# A nanobody against a bacterial pyrophosphokinase

The surface covered by this nanobody was formed by a pair of helices, the neighbouring strands and the loops that joined them. It offered hydrophobic side chains, exposed backbone groups and several arginines. The target was 2-amino-4-hydroxy-6-hydroxymethyldihydropteridine pyrophosphokinase from Cystobacterineae, and the binder was a single antibody domain (VHH) of 116 residues. All structures, and every rise or fall in binding, came from computation and were not checked by experiment.

Target sequence: MSSPGEISRSLRSGERGQAFVALGTNLGDRLLNLNEARRHLASLGELRRGPVLETPALLPPEDPTPQPDYLNTVDELTTSLSPRALFTELKRIERHMGRRVTTRWAPRIIDLDLILFGEVTMNTEGLTIPHPRMHERRFVLEPLAHLAPELRHPLTGQSTRALLKDVLRRAS

Starting nanobody: EVQLVESGGGQVETGGSLRLSCQASGSTFSDYNMAWFRQRPGKEREFVATILPTGGAITYGSSVKGRFTISRDNAKSTVYLQMNSLKPEDTAVYYCYAISLLSESWGQGTQVTVSS

Folding the sequences together gives this model.
């Protein structure tokens, strides 16, 4: 595996990378929030939209107060932005759309998470690729499997289809 | 807030070239991601190219990579699409698109027709 902070393959100017971005929203008009976020993403490169799922919010163990259900999806973005530049753009979109600085369990207007970026592996300055929890999350793996069922996790080599089967088996 | 006017469309033979222009007005052009989309007959609107502010990243759609070039002139508030080696499949209405964090706008489109 690459060392922390190392990009396993750098992109040259004009070279395209295949990013997968998870989108989640549980506050306000959730479909409008996804649509606004997708318009911003579509300006950063070529966007393929994944299916939208409705999922329960993750609640903190110490505060099980109910929260609205999420709409979740994953989109594929083909872009010439570097992983760090894309991450910066995702956080700018979140900030603009009103992401609150709260606990990780609080409702949010929009979450944009960089899940995968080609075969890049990195862990630096608040950005980890592949996303460290993607393999545990049906709401990521299901739309990702719709877009790219044979895409392999850069660290484990498992296909998205296999990862989804593992998550579904554990839930059953 | 930003208004976009495309020009440069028309009819051209296969293998030919056209240059589209999109003039922006009414807002600070340098804040916008600029893009071209197209809608081919019977198809949904599809991505052609994007160029970020200040000479940022340029991305092309797979069907046009190597044949089309997007550029921008911030001093003239204009984005361009140079289309070379045109094919009948490039026949479409081409739309200029501008988006910033605060606003977005579409042009009305310009027709490009590539004859066999």
């Amino acid at each position: 595996m690459s060392s922390p902070g190392e990009i396993s393959r750098s992109l040259r100017s004009g070279e395209r990378g295949q990013a997968f971005v998870a989108l989640g929203t549980n506050l306000g008009d959730r479909l409008l929030n996804l649509n606004e976020a997708r318009r911003h993403l579509a300006s950063l490169g070529e966007l393929r939209r994944g299916p939208v799922l409705e999922t329960p919010a993750l609640l903190p163990p110490e505060d099980p107060t109910p929260q609205p259900d999420y709409l979740n999806t994953v989109d594929e973005l083909t872009t010439s932005l570097s992983p760090r530049a894309l991450f910066t753009e995702l956080k700018r979109i979140e900030r603009h759309m009103g992401r609150r600085v709260t606990t990780r369990w609080a409702p949010r207007i929009i979450d944009l998470d960089l899940i995968l970026f080609g075969e890049v592996t990195m862990n630096t300055e608040g950005l980890t690729i592949p996303h460290p929890r993607m393999h545990e999350r049906r709401f990521v793996l299901e739309p990702l499997a719709h877009l790219a069922p044979e895409l392999r996790h850069p660290l484990t080599g498992q296909s998205t289809r296999a990862l989804l089967k593992d998550v579904l088996r554990r839930a059953s | 807030e930003v208004q976009l006017v495309e020009s440069g469309g028309g009819q051209v033979e296969t293998g030919g070239s056209l240059r589209l222009s999109c003039q922006a007005s009414g807002s600070t052009f340098s804040d916008y991601n600029m893009a071209w989309f197209r809608q081919r007959p019977g198809k949904e609107r599809e991505f052609v190219a994007t160029i970020l502010p200040t000479g940022g990243a340029i991305t092309y759609g797979s069907s046009v990579k190597g044949r089309f070039t997007i550029s921008r002139d911030n001093a003239k508030s204009t984005v361009y699409l140079q289309m070379n080696s045109l094919k009948p499949e490039d026949t479409a209405v081409y739309y200029c698109y501008a988006i910033s964090l605060l606003s977005e706008s579409w042009g009305q489109g310009t027709q490009v027709t590539v004859s066999s």

Positions were numbered sequentially along each chain, not by an antibody scheme. In the starting model, the binder's CDR2 loop lay across target S43, L44, G45, S80 and L81, with N33 of CDR1 also meeting S43. CDR3 reached the target's helical residues R39, H40, I93 and H96, while the framework touched R16, G45 and E46. Each mutant carried one edit, made on the best design so far and compared with it.

Mutant 1. The edit L to V at position 52, in CDR2, made computed binding go down sharply. The binder's leucine had packed against target L44 and L81, whereas the valine mutant could not be placed on the target with confidence. Valine is shorter and may have failed to reach across this hydrophobic patch. The starting design remained the best so far.

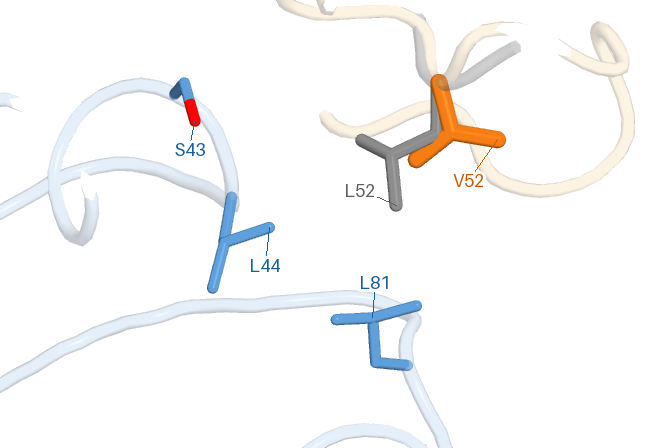
The edit L to V at binder position 52 with target S43, L44 and L81, showing the old side chain in gray, the new one in orange and target residues in blue. Each close-up shows one of several predicted models, with close polar atoms joined by dashes; the description keeps to bonds found in a majority of the models.

Mutant 2. With T to Y at position 59, also in CDR2, the modelled interaction became much weaker. The threonine had rested against target R16 and G45 and formed hydrogen bonds with S80, including its backbone. No reliable complex emerged with tyrosine. Its hydroxyl sits at the far end of a large ring, so it probably could not take over those short-range bonds.

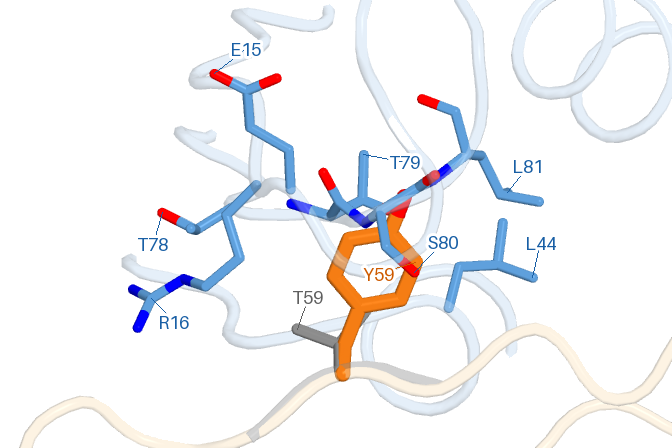
The edit T to Y at position 59, laid onto the earlier design's pose, with target residues including R16, T79, S80 and L81.

Mutant 3. Changing S to A at position 100, in CDR3, brought a large fall in computed binding. Serine and alanine alike only grazed target H40. Elsewhere, binder T59 lost its packing with target R16, and binder L101 lost its packing with target I93. The serine hydroxyl may have helped to shape the loop, although the local contacts did not explain so large an effect.

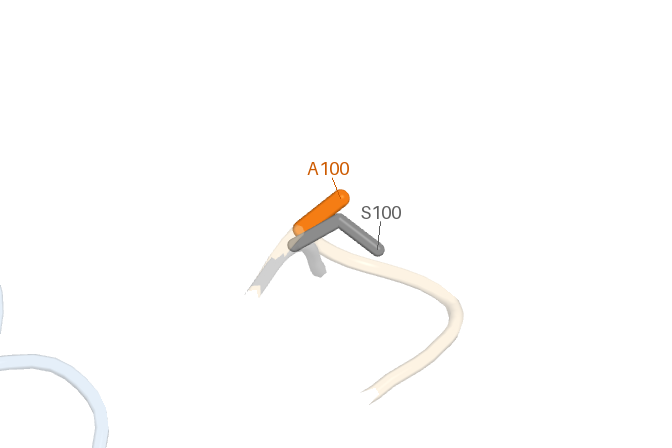
The edit S to A at position 100, with no target residue close enough to be drawn.

Mutant 4. The edit N for the neighbouring CDR3 leucine, L to N at position 101, greatly weakened the modelled interaction. Leucine had packed against target I93 and H96, with its backbone hydrogen-bonded to H96. Asparagine kept the H96 contacts and added a hydrogen bond to target R92, but lost I93, and binder T59 no longer packed against target R16. The new polar bond apparently did not repay the loss of hydrophobic contact.

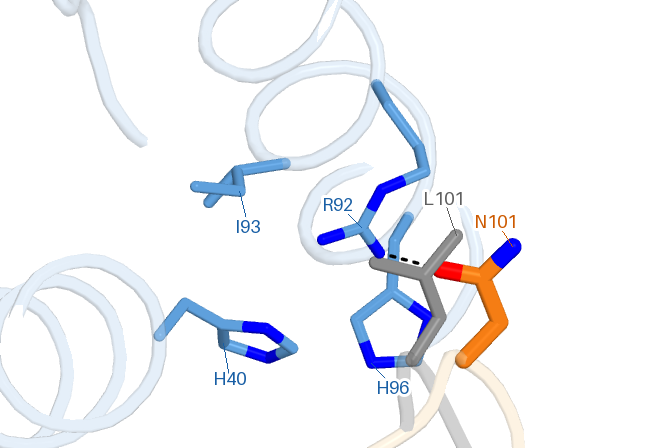
The edit L to N at position 101 with target H40, R92, I93 and H96.

Mutant 5. Computed binding dropped steeply after the edit L to F at position 52. In place of the leucine's fit against target L44 and L81, there was no dependable binding arrangement. Since both a smaller and a larger hydrophobic residue had fared badly, this site seemed to select for shape as well as nonpolar character.

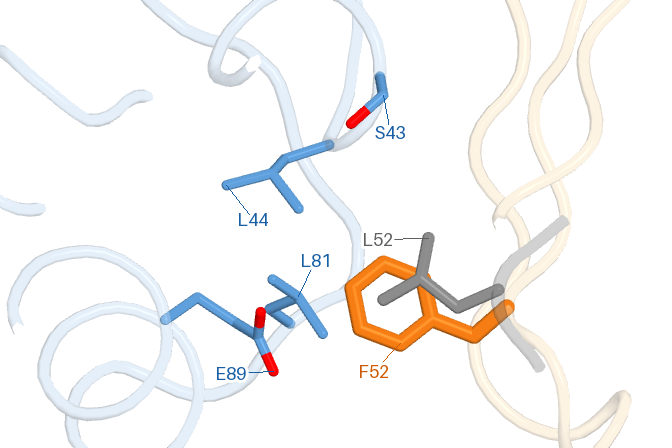
The edit L to F at position 52 with target S43, L44, L81 and E89.

Mutant 6. The mutant with T to I at position 59 had a weaker modelled interaction. Isoleucine packed against target L44 and L81, giving up the threonine's contacts with R16 and G45 and its hydrogen bonds to S80. Binder S62 gained a hydrogen bond to target E46, but binder N33 lost its packing with target S43, and binder T50 and L52 lost theirs with target L44. Together with the tyrosine result, this suggested a need for a small side chain with a hydroxyl near the backbone.

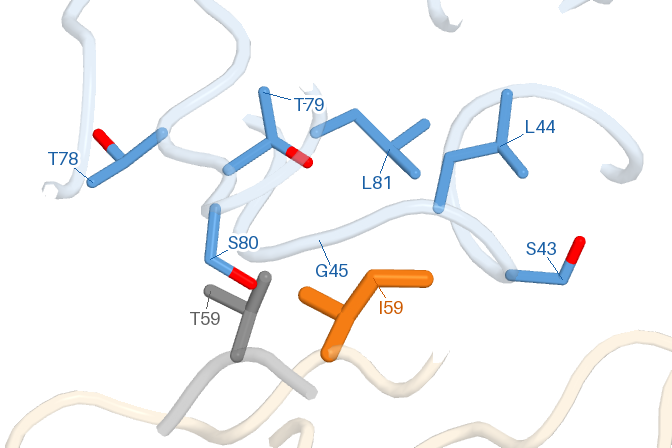
The edit T to I at position 59 with target residues including L44, G45, S80 and L81.

Mutant 7. The edit I to L at position 58, in CDR2, sent computed binding far down. The isoleucine had engaged target S80 only through a backbone hydrogen bond, and the leucine mutant's placement was uncertain. Isoleucine branches at its beta carbon and tends to favor an extended backbone, so its role may have been to hold this segment in shape.

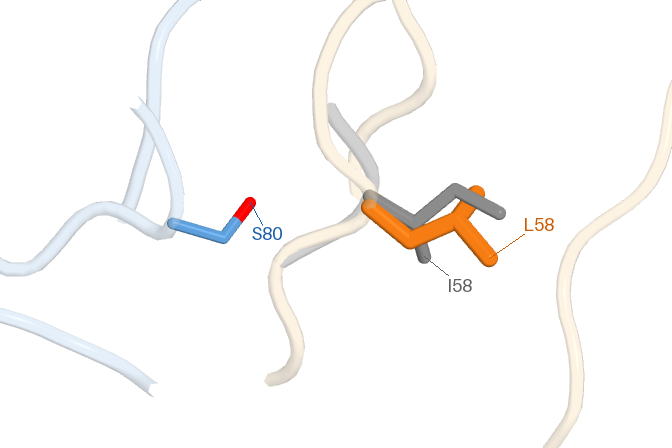
The edit I to L at position 58, laid onto the earlier design's pose, with target S80.

Mutant 8. A much weaker modelled interaction followed N to S at position 33, in CDR1. The asparagine had both packed against target S43 and hydrogen-bonded to it. With serine, the prediction did not settle on a trustworthy complex. Serine can also form hydrogen bonds, but it may have been too short to do so here.

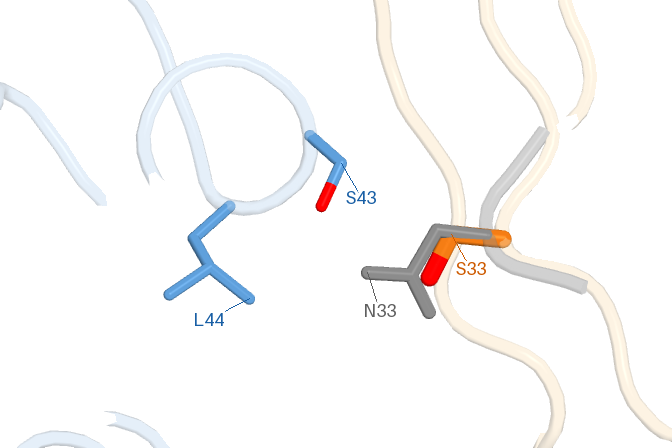
The edit N to S at position 33 with target S43 and L44.

Mutant 9. For T to Q at position 50, in CDR2, computed binding went down by a wide margin. Threonine had hydrogen-bonded to the backbone of target S43 while packing against S43 and L44. The glutamine mutant could not be positioned reliably. Its longer side chain plausibly overshot a partner that lay close at hand.

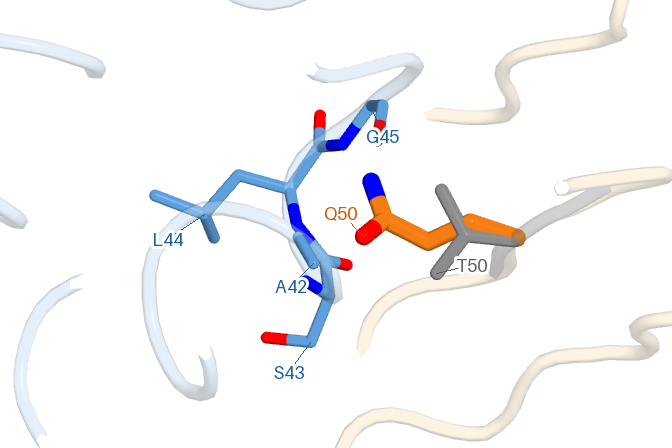
The edit T to Q at position 50, laid onto the earlier design's pose, with target A42, S43, L44 and G45.

Mutant 10. With T to I at position 54, in CDR2, computed binding went up. Neither residue made a lasting contact with the target, so the contacts did not account for the gain. An indirect effect on the loop's conformation was one possibility. This mutant became the best design so far, and I54 was carried forward.

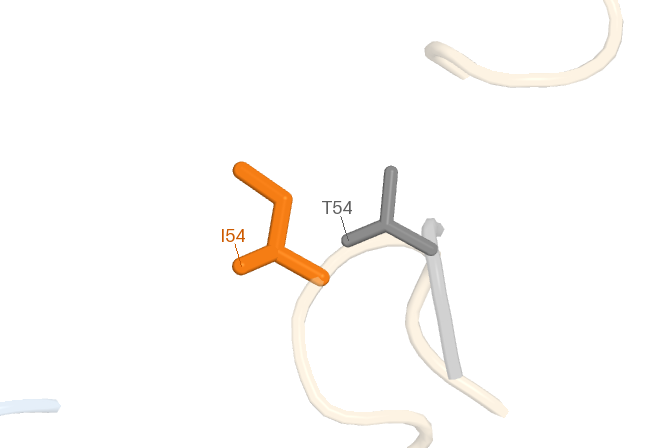
The edit T to I at position 54, with no target residue close enough to be drawn.

Mutant 11. The edit Y to G at position 97, at the base of CDR3, weakened the modelled interaction. Tyrosine had only brushed target R39, and glycine made no consistent contact. Meanwhile, binder I99 left target R39 and H40 and packed against S43 instead. The ring may have supported the loop in a way that flexible glycine could not, and Y97 was retained.

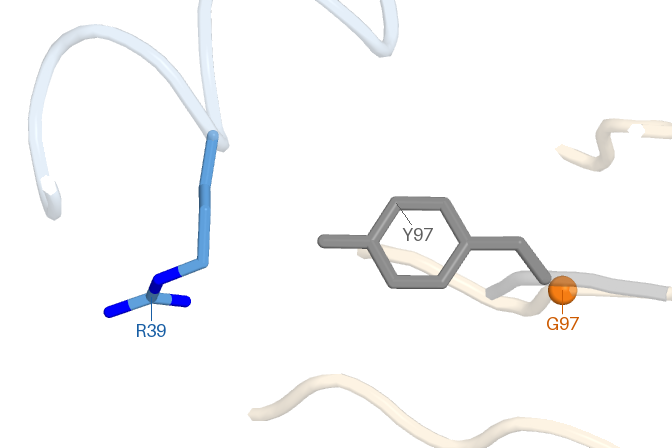
The edit Y to G at position 97 with target R39.

Mutant 12. Computed binding fell heavily with T to I at position 50. No convincing complex replaced the one in which threonine met target S43 and L44. Isoleucine kept the branching but had no hydroxyl for the S43 backbone, while glutamine had been polar but long. The position therefore appeared to need compactness and hydrogen bonding together.

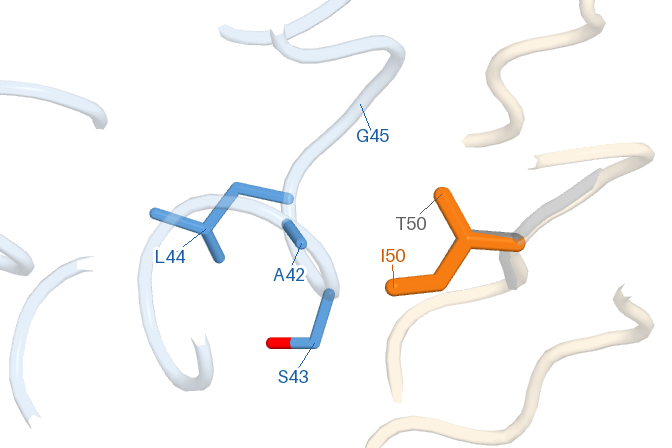
The edit T to I at position 50, laid onto the earlier design's pose, with target A42, S43, L44 and G45.

Mutant 13. The modelled interaction got weaker with L to E at position 101. In the best design so far, the leucine packed against target R92, I93 and H96. Glutamate preserved the packing and backbone bond with H96 and formed a salt bridge to target R99, but lost R92 and I93. As with asparagine, an added polar contact seemed a poor exchange for nonpolar packing on this helix.

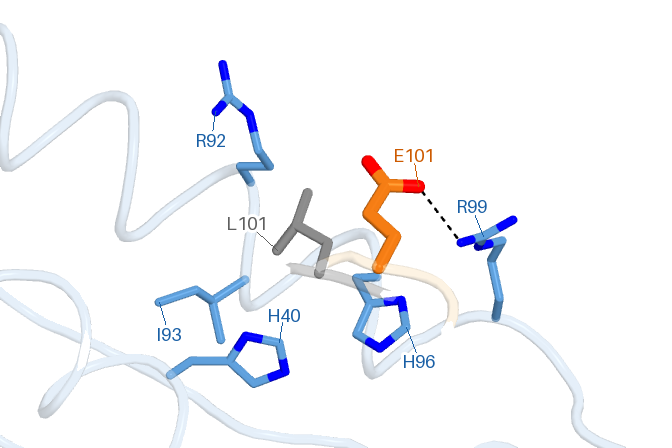
The edit L to E at position 101 with target H40, R92, I93, H96 and R99.

Mutant 14. The edit I to Q at position 58 lowered computed binding substantially. The backbone hydrogen bond to target S80 survived, so the contacts gave no explanation. Neither glutamine nor leucine branches at the beta carbon, which was consistent with a structural role for isoleucine, though it did not prove one.

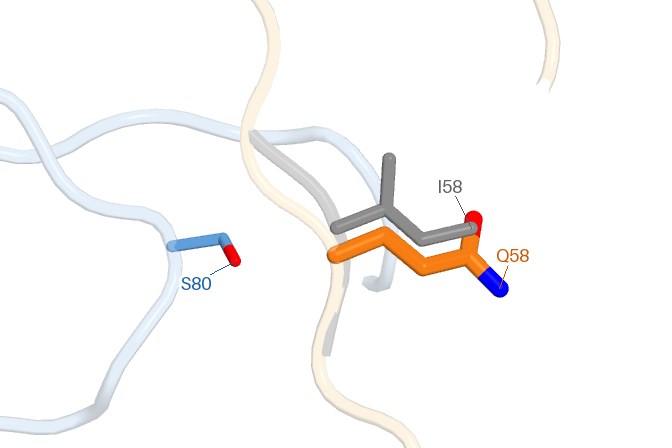
The edit I to Q at position 58 with target S80.

Mutant 15. With A to V at position 57, in CDR2, the modelled interaction got stronger. In the best design so far, alanine made only glancing contact with target S80 and L81, whereas valine packed against both. Its extra methyl groups probably filled spare room beside this target loop. The edit was kept.

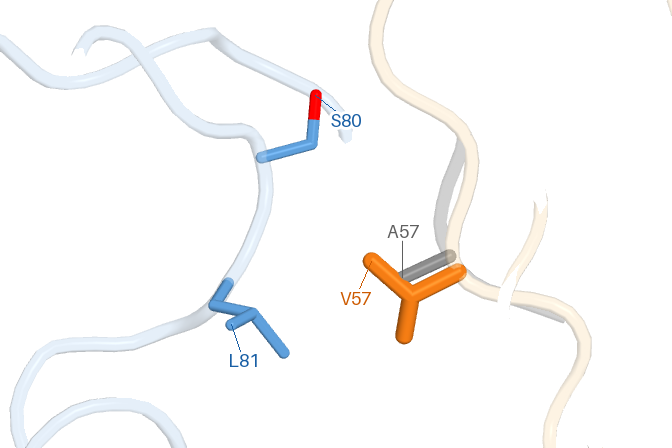
The edit A to V at position 57 with target S80 and L81.

The best design overall combined T to I at position 54 with A to V at position 57. Its computed binding was far stronger than that of the starting nanobody, and its interface was predicted with confidence.

Final nanobody: EVQLVESGGGQVETGGSLRLSCQASGSTFSDYNMAWFRQRPGKEREFVATILPIGGVITYGSSVKGRFTISRDNAKSTVYLQMNSLKPEDTAVYYCYAISLLSESWGQGTQVTVSS

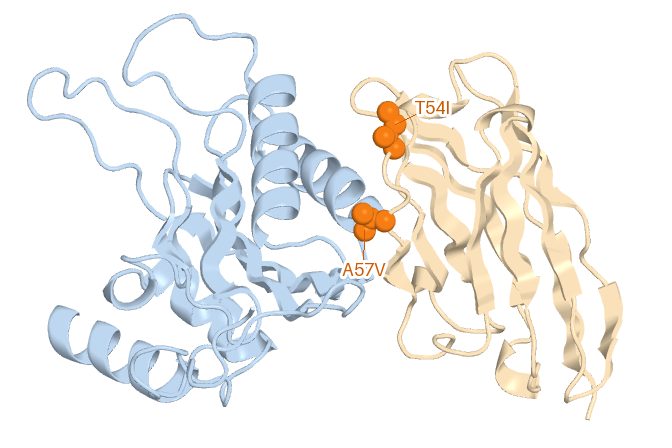
The whole final complex, with the target in pale blue, the binder in pale orange and the side chains that differ from the start as orange spheres.

On this target, the predictions favored short polar side chains at the close hydrogen-bonding sites: binder N33 and T50 against target S43, and binder T59 against target S80. They favored well-fitted aliphatic side chains on the nonpolar patches, with binder L52 on target L44 and L81, V57 on S80 and L81, and L101 on R92, I93 and H96. Binder I99 and E104 also supported the interface through packing and a salt bridge, respectively, with target R39, although neither was varied. Binder I54, I58, Y97 and S100 were preferred despite little or no side-chain contact, possibly because they shaped the loops. The edits to avoid, by these predictions, were those that resized a snugly fitted residue, removed a well-placed hydroxyl, or traded hydrophobic packing for a new hydrogen bond or salt bridge.